# Reshaping a nanobody against TraM

A methionine sits amid the helical surface that this nanobody addresses on TraM, a transcriptional repressor from *Brucella intermedia*. Around it lie leucines, alanines and several polar side chains.

Target sequence: MGREDLESLAVDALVEHRKLAAKAEALFGDLPEEQRNGSSPGGPAYLGYVKAMIAMHAQMTALSSLLGVLGYVPAVPEP

Starting nanobody: QVQLQESGGGLVQPGGSLRLSCAASGTIGRLDNAGWYRQAPGKERELVASINNDGDLKYAESVEGRFTISRDNVKNTLYLQMNSLKPEDTAMYYCRDLILNSWGQGTQVTVSS

This is the structural model for those sequences.
């Protein structure tokens, strides 16, 4: 696989990672303060946030592998 | 959102040392691929040092041997140890998260001639 193809995969993975991060951030911000500060964790909203965090971190593993092979973090083109 | 806050800048004599810190806060900050950049007045922002997820380090030629980048993953903090400072190192220093493309507000380093 050539560098152009690796870079394209890494750019796509960066875009996906940023979407997952934004989703996790949004779900965190929607939690009641006592859940955000950890004094009352649990329930469906908190579980939704935890699932989003798991998805984001799991995807980061694949992204890290791609970046390790590519050797640099490519620029993500802006629309 | 990741929030990056630099600290440790200041006024120092030539030959002196400073240690910059960059604290990442928020639920998603990890500094897995991060670096220090600097911008002197009238110049473009340039890479000073970077560290990737594997711990590989890169340095600008002008600072190699004098500056050391490091990361504390427990504190989620990026450091830049600057030794043997020169007047040409005078700049605003910025921390950057390359994954999220996030920048700090910067910390001023001034080396008196």
């Amino acid at each position: 696989m050539g560098r152009e193809d690796l870079e394209s995969l890494a750019v796509d993975a960066l875009v996906e990672h940023r979407k997952l991060a934004a989703k996790a951030e949004a779900l965190f911000g929607d939690l009641p303060e006592e859940q955000r500060n950890g004094s009352s964790p649990g329930g469906p909203a908190y579980l939704g946030y935890v699932k989003a965090m798991i998805a984001m971190h799991a995807q980061m593993t694949a992204l890290s592998s791609l970046l390790g092979v590519l050797g640099y973090v490519p620029a993500v083109p802006e629309p | 959102q990741v929030q990056l806050q630099e600290s440790g800048g200041g006024l120092v004599q030539p030959g002196g040392s400073l240690r910059l810190s960059c604290a990442a806060s928020g639920t998603i900050g990890r500094l897995d691929n991060a670096g220090w950049y600097r911008q002197a007045p009238g110049k473009e922002r340039e890479l000073v040092a970077s560290i990737n997820n594997d711990g590989d380090l890169k340095y600008a030629e002008s600072v190699e041997g004098r500056f050391t980048i490091s990361r504390d993953n427990v504190k989620n903090t990026l450091y830049l140890q600057m030794n043997s400072l020169k007047p040409e190192d005078t700049a605003m220093y910025y921390c950057r998260d390359l994954i999220l493309n996030s920048w700090g507000q910067g910390t001023q380093v001034t080396v008196s001639s």

Numbering is sequential along each chain, not by an antibody scheme. All structures and effects on binding here are a prediction model's estimates, plausible but unmeasured.

That methionine, TraM's M60, meets the nanobody's CDR1 and CDR3 loops. Every substitution is in the nanobody, and each design is compared with the parent sequence, the best so far.

## D32T and N101D

D32 in CDR1 rests on target M60, and N101 in CDR3 grazes target R18. What happens with threonine and aspartate in their places?

The design outperforms the starting sequence in silico and becomes the parent. Both positions keep their contacts, while N53 in CDR2 gains one with target S64. These small shifts do not clearly explain the gain.

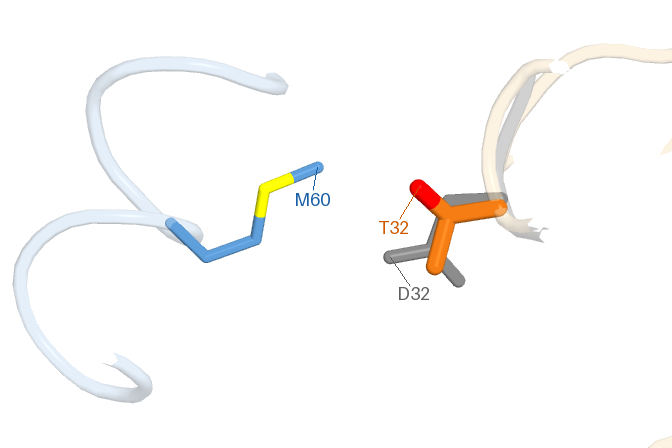
D32T beside target M60, with the old side chain gray, the new one orange and target residues blue. Each close-up shows one of several predicted models, with close polar atoms joined by dashes; a bond that most other predictions lack is treated as absent in the text.

## T27Y, R30A, L98D and L100Q

T27 touches target F28, and L98 target V73; R30 skims target H57, and L100 target H17, R18 and A21. Can all four change together?

This design underperforms badly in silico, with no reliable pose. Putting charge against a valine may be costly, but no substitution is isolated.

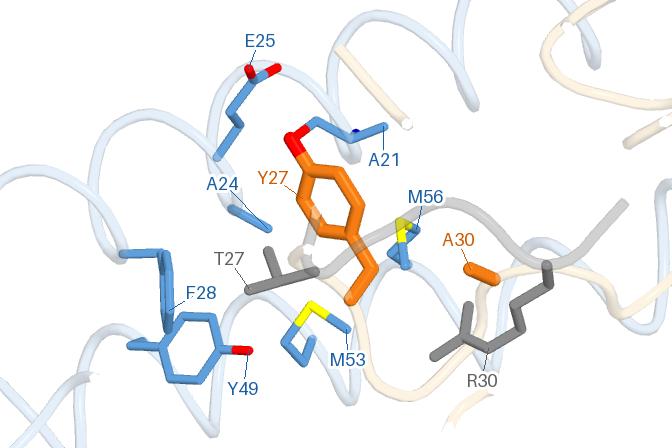
T27Y and R30A, with target residues including E25, F28 and M56.

## I28W and I99E

I28 lies against target A21 and M56. I99 nestles among target L14, H17, M60 and L63, its backbone hydrogen-bonded to target R18. How do tryptophan and glutamate fare?

They underperform by a wide margin in silico, and the nanobody cannot be placed with confidence. Burying a carboxylate in a largely nonpolar pocket is a likely cause, though tryptophan's bulk may contribute.

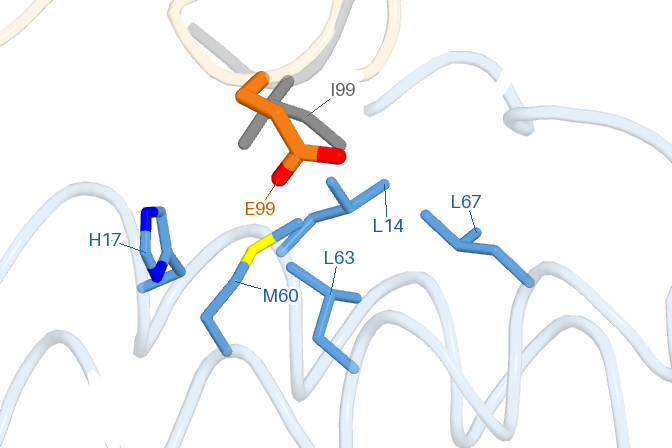
I99E laid onto the parent's pose, among target L14, H17, M60, L63 and L67.

## T27F and D101W

What if aromatic rings replace T27, against target F28, and D101, at the fringe of target R18?

The result greatly underperforms the parent sequence in silico. No dependable pose emerges to explain why, although either ring might crowd its surroundings.

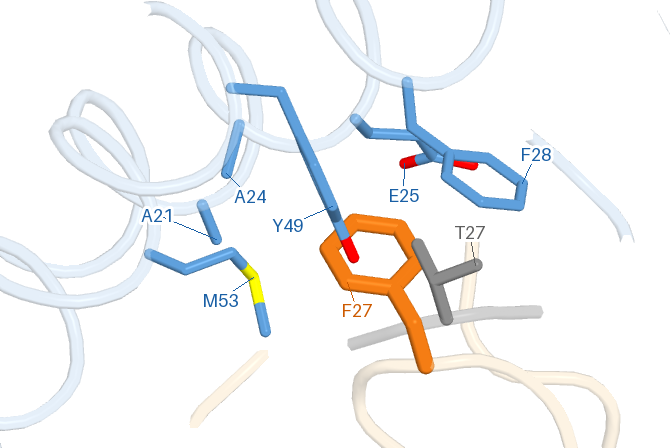
T27F, with target residues including E25, F28 and Y49.

## R30W and I99F

R30 brushes target H57, while I99 occupies the pocket by target L14 and L63. How do tryptophan and phenylalanine compare?

In silico they underperform severely, leaving the complex uncertain. Phenylalanine preserves hydrophobicity, so the pocket may also select for shape, unless R30W is responsible.

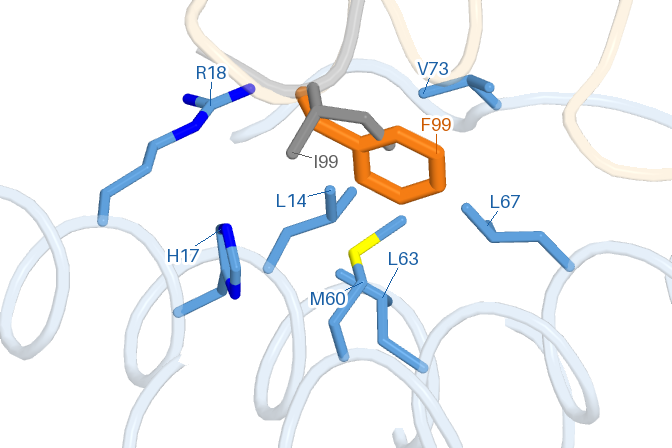
I99F laid onto the parent's pose, with target residues including L14, H17, M60 and L63.

## T32D and L98F

T32 contacts target M60, and L98 contacts target V73. What comes of restoring aspartate at 32 while placing phenylalanine at 98?

The pair underperforms heavily in silico and yields no trustworthy pose. Since the starting design docks with D32, suspicion falls more on the ring at 98.

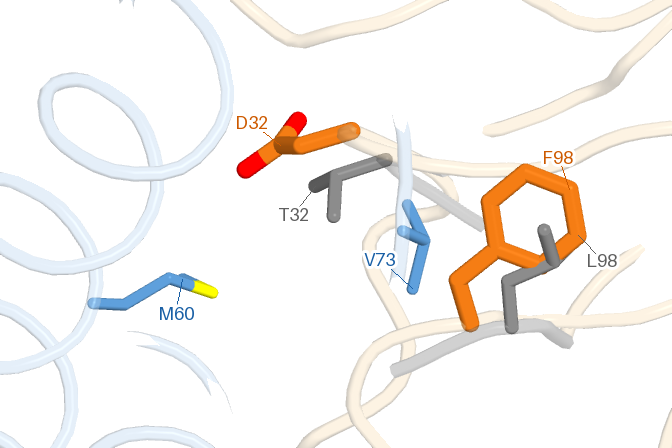
L98F and T32D with target M60 and V73.

## N33Y and L100F

N33 in CDR1 touches target V73, and L100 in CDR3 just reaches target H17, R18 and A21. What do tyrosine and phenylalanine do here?

Together they outperform the parent sequence in silico and are carried forward. Y33 spans target M60, L67 and V73 and hydrogen-bonds to target S64, while F100 settles on target R18 and A21. The binder's I28 shifts from target A21 and M56 toward A24, E25 and F28, and its T27 leaves target F28. Fuller coverage of the helices probably helps, though the credit cannot be divided.

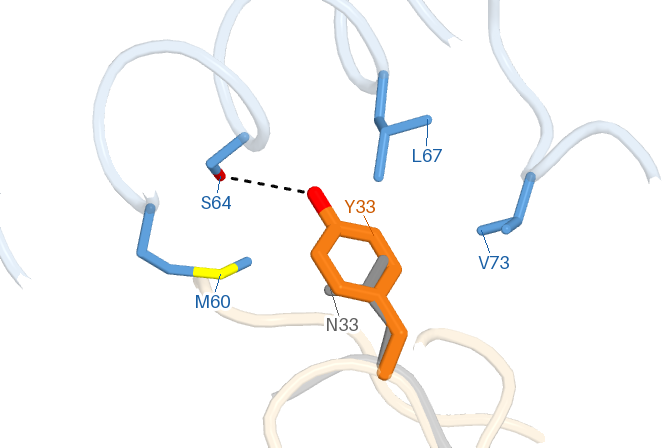
N33Y with target M60, S64, L67 and V73.

## I28V and L98Q

I28 now meets target A24, E25, F28 and M53, and L98 still meets target V73. What follows from a smaller valine and a polar glutamine?

This design outperforms in silico and takes over as the parent sequence. V28 sits against target E25, M53 and M56, and Q98 retains target V73. The binder's R30 gains a salt bridge to target E25, although Y33 loses target M60. Trimming position 28 may let CDR1 seat more comfortably, but glutamine could also contribute.

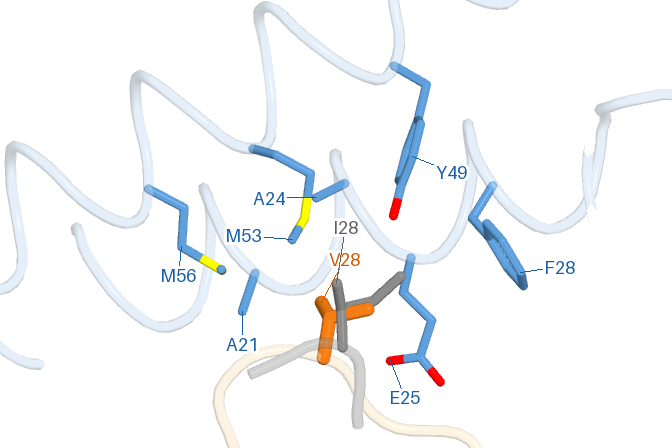
I28V, with target residues including E25, F28, M53 and M56.

## G26L, G29S, Y33M and F100Y

G26 and G29 graze target E25 and M56, respectively. Y33 covers target L67 and V73, and F100 target R18 and A21. What does replacing all four do?

It produces a design that far underperforms in silico, with no credible placement. The glycines may permit a needed CDR1 shape, or the ring at 33 may be missed.

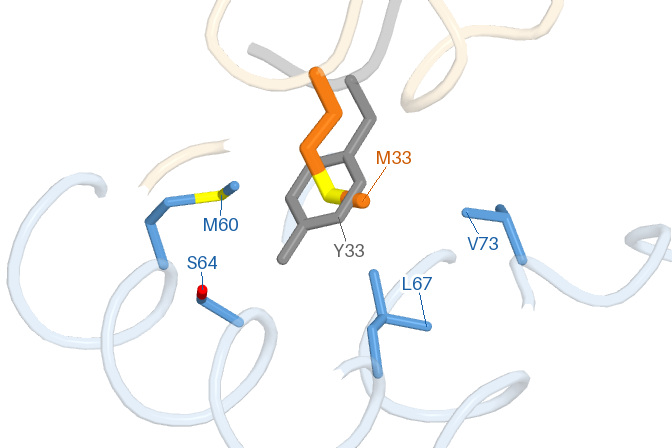
Y33M with target M60, S64, L67 and V73.

## G29Q and D101P

G29 and D101 make only glancing contact with target M56 and R18. How do glutamine and proline perform there?

They underperform sharply in silico. Yet Q29 touches target A21 and hydrogen-bonds to target E25, P101 leans on target R18, and the binder's K58 bonds to the backbone of target G71. The salt bridge from R30 disappears, and proline may strain CDR3, but the contacts explain the drop poorly.

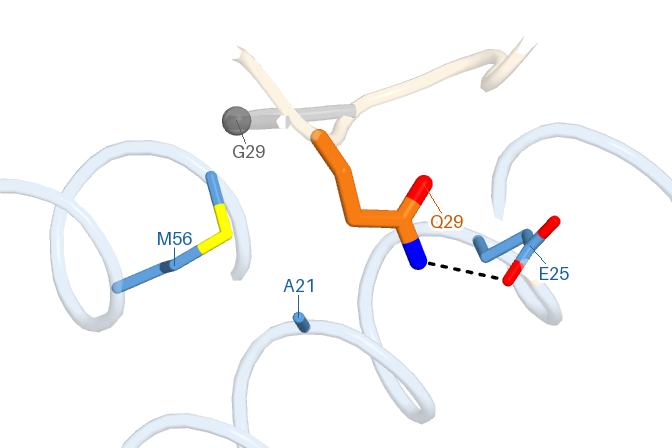
G29Q with target A21, E25 and M56.

## V28I, T32W, Y33G and Q98Y

V28 contacts target E25, M53 and M56, T32 target M60, and both Y33 and Q98 target V73. What if position 33 loses its side chain while the others grow?

The design underperforms drastically in silico, and its pose is unresolved. Glycine presumably gives up the packing on target L67 and V73, while the new rings may not fit.

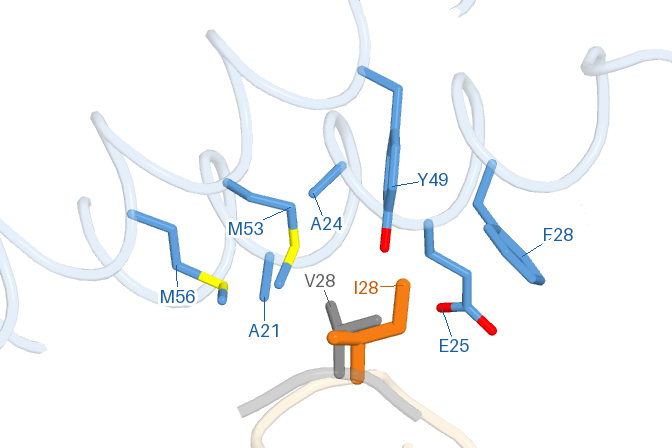
V28I, with target residues including E25, F28, M53 and M56.

## N53Y and F100Q

The binder's N53 hydrogen-bonds to target S64, and its F100 lies on target R18 and A21. What is the effect of adding a ring in CDR2 and removing one in CDR3?

The exchange underperforms in silico. Y53 presses on target M60 and S64 without the hydrogen bond, and Q100 scarcely reaches its partners. These losses may outweigh the extra contacts made by the binder's V28 and Y33.

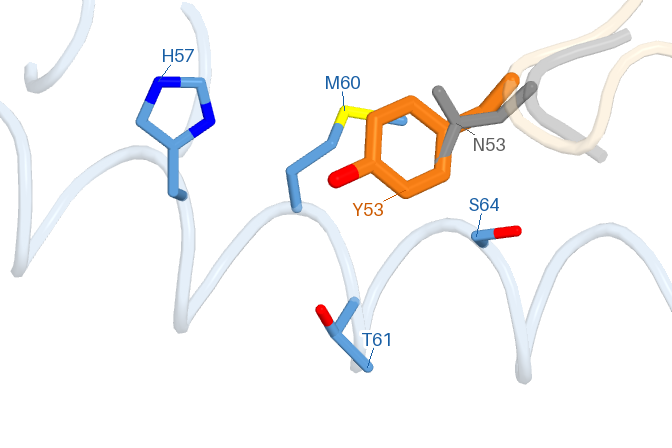
N53Y with target H57, M60, T61 and S64.

## Y33M and Q98W

Y33 rests on target L67 and shares target V73 with Q98. Do methionine and tryptophan suit this patch?

The design underperforms by a long way in silico, without a convincing pose. Every design with an aromatic residue at 98 has fared similarly, suggesting limited room, though Y33M also appears in an earlier loss.

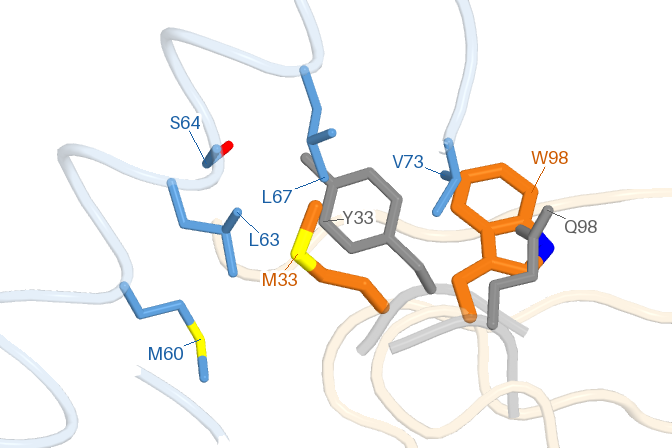
Y33M and Q98W with target M60, L63, S64, L67 and V73.

## T27Q and F100L

T27 now only brushes target E25, while F100 covers target R18 and A21. What changes with glutamine and leucine?

The design roughly matches the parent sequence in silico and is not kept. Q27 contacts target E25 and F28, hydrogen-bonding to target Y49 and, through its backbone, to E25. However, L100 makes only light contact and R30 loses its salt bridge, so gains and losses may cancel.

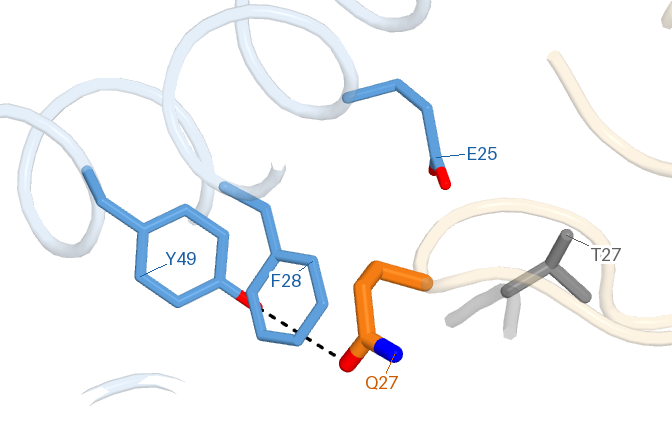
T27Q with target E25, F28 and Y49, the old binder laid onto the new pose.

## I99L and F100D

I99 touches target L14 and bonds through its backbone to target R18, on which F100 rests. How does a leucine and aspartate pair do?

It strongly underperforms in silico. L99 keeps the backbone bond and contacts target L14, H17 and L63, whereas D100 hardly meets target R18 and forms no salt bridge. Lost nonpolar cover at 100 seems the likelier cause, although leucine's different branching could matter.

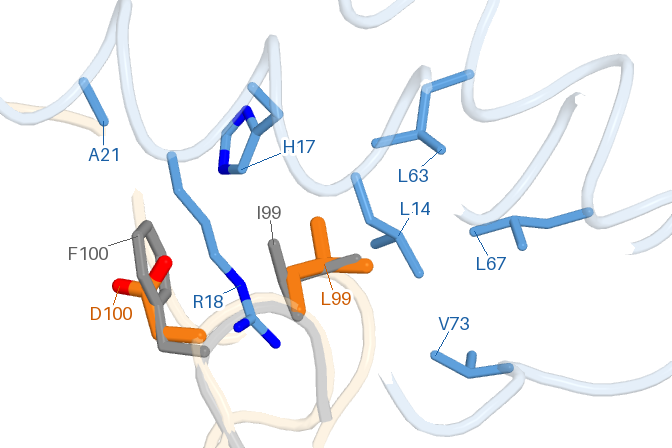
I99L and F100D, with target residues including L14, H17, R18, A21 and L63.

## Y33H and F100L

What if histidine replaces Y33 on target L67 and V73, and leucine replaces F100 on target R18 and A21?

The design is about level in silico, so the parent sequence stays. H33 contacts target S64, L67 and V73, suggesting that a smaller polar ring can serve. L100 again sits loosely, and R30's salt bridge is lost with no evident net cost.

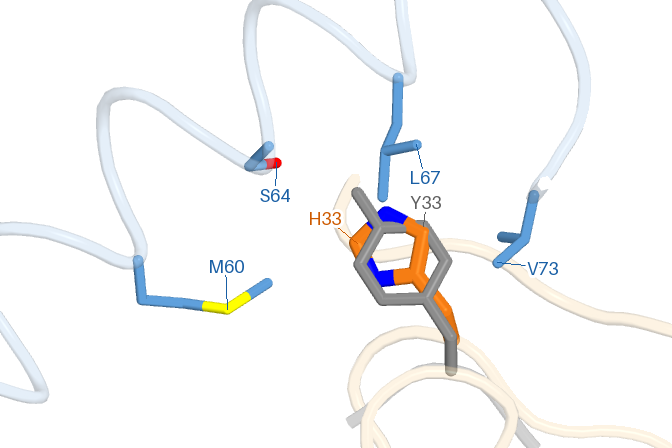
Y33H with target M60, S64, L67 and V73.

## V28I, R30L, Y33I and I99E

V28 touches target E25, M53 and M56, and R30 pairs with that glutamate. Y33 covers target L67 and V73, and I99 meets target L14. How does a greasier CDR1 combine with an added acid in CDR3?

The combination underperforms greatly in silico, with no reliable docking. Charge in the leucine-lined pocket is again a plausible cause, though the other substitutions cloud the reading.

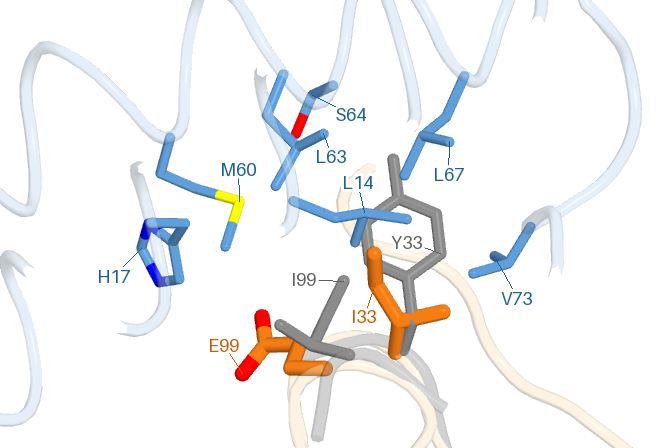
I99E and Y33I laid onto the parent's pose, with target residues including L14, M60, L63 and L67.

## G29R and D101R

G29 skims target M56, and D101 skims target R18. What happens when both become arginine?

In silico, the design underperforms by a large margin. R29 reaches target M56 and R101 target A75, but V28 loses target M56, Q98 loses target V73, and R30's salt bridge breaks. The long side chains may displace the loops, and target R18 may repel R101.

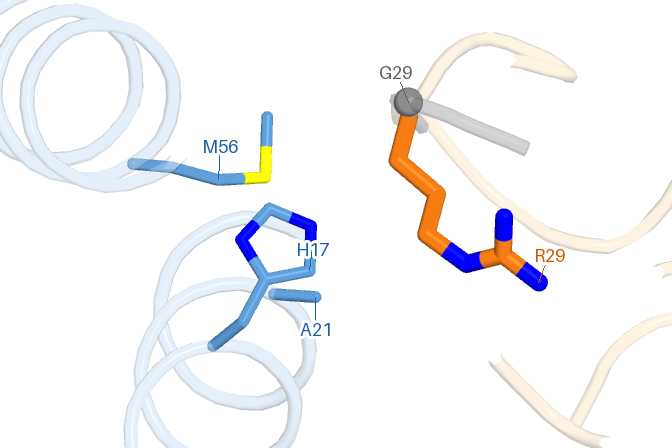
G29R with target H17, A21 and M56.

## G29A, T32D, N53D and D54G

In CDR1, G29 grazes target M56 and T32 rests on target M60. In CDR2, N53 hydrogen-bonds to target S64, while D54 has no lasting contact. What do these four substitutions yield?

The design outperforms the parent sequence in silico and replaces it. D32 keeps target M60, D53 keeps the bond to target S64, and neither A29 nor G54 steadily touches TraM. R30 trades its salt bridge for a hydrogen bond to target H57, V28 swaps target M53 for A21, and the framework's Q1 gains packing on target E25. The substituted residues add no contacts, so the benefit may come from loop positioning.

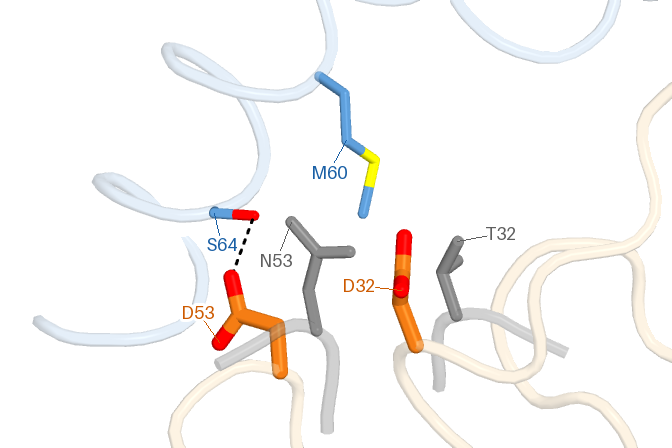
N53D and T32D with target M60 and S64.

## What TraM wants from a binder

The best design carries I28V, G29A, N33Y, N53D, D54G, L98Q, L100F and N101D. It far outperforms the start in silico, with a confidently predicted interface.

Final sequence: QVQLQESGGGLVQPGGSLRLSCAASGTVARLDYAGWYRQAPGKERELVASINDGGDLKYAESVEGRFTISRDNVKNTLYLQMNSLKPEDTAMYYCRDQIFDSWGQGTQVTVSS

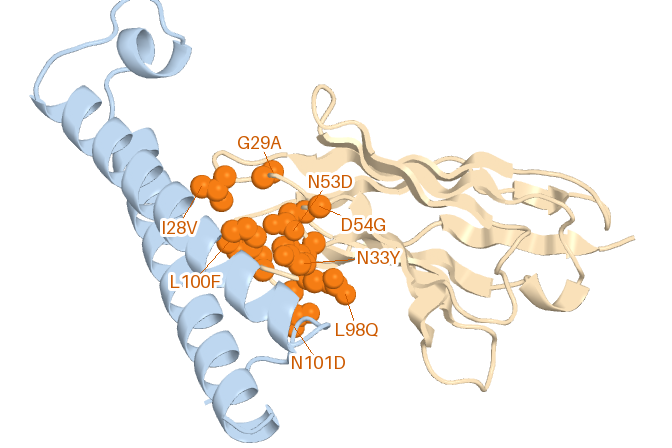
The final complex, with TraM pale blue, the nanobody pale orange and side chains that differ from the start as orange spheres.

The predictions favor a hydrophobic CDR3 anchor: I99 among target L14, H17, M60 and L63, with its backbone bonded to target R18. Beside it, they favor phenylalanine or possibly leucine at 100, over target R18 and A21. At 33 they favor a polar ring, tyrosine or perhaps histidine, against target L67 and V73.

Around this core, the favored binder has a compact aliphatic residue at 28, glycine or alanine at 29, and arginine at 30 within reach of target H57 or E25. It places aspartate or threonine at 32 on target M60, a short hydrogen-bonding side chain at 53 by target S64, and glutamine or leucine at 98 on target V73.

The predictions disfavor acids at binder positions 98 to 100, aromatic rings at 27, 98 or 99, and long side chains at 29. Because substitutions always come in groups here, each preference is an inference, and extra contacts alone do not ensure better predicted binding.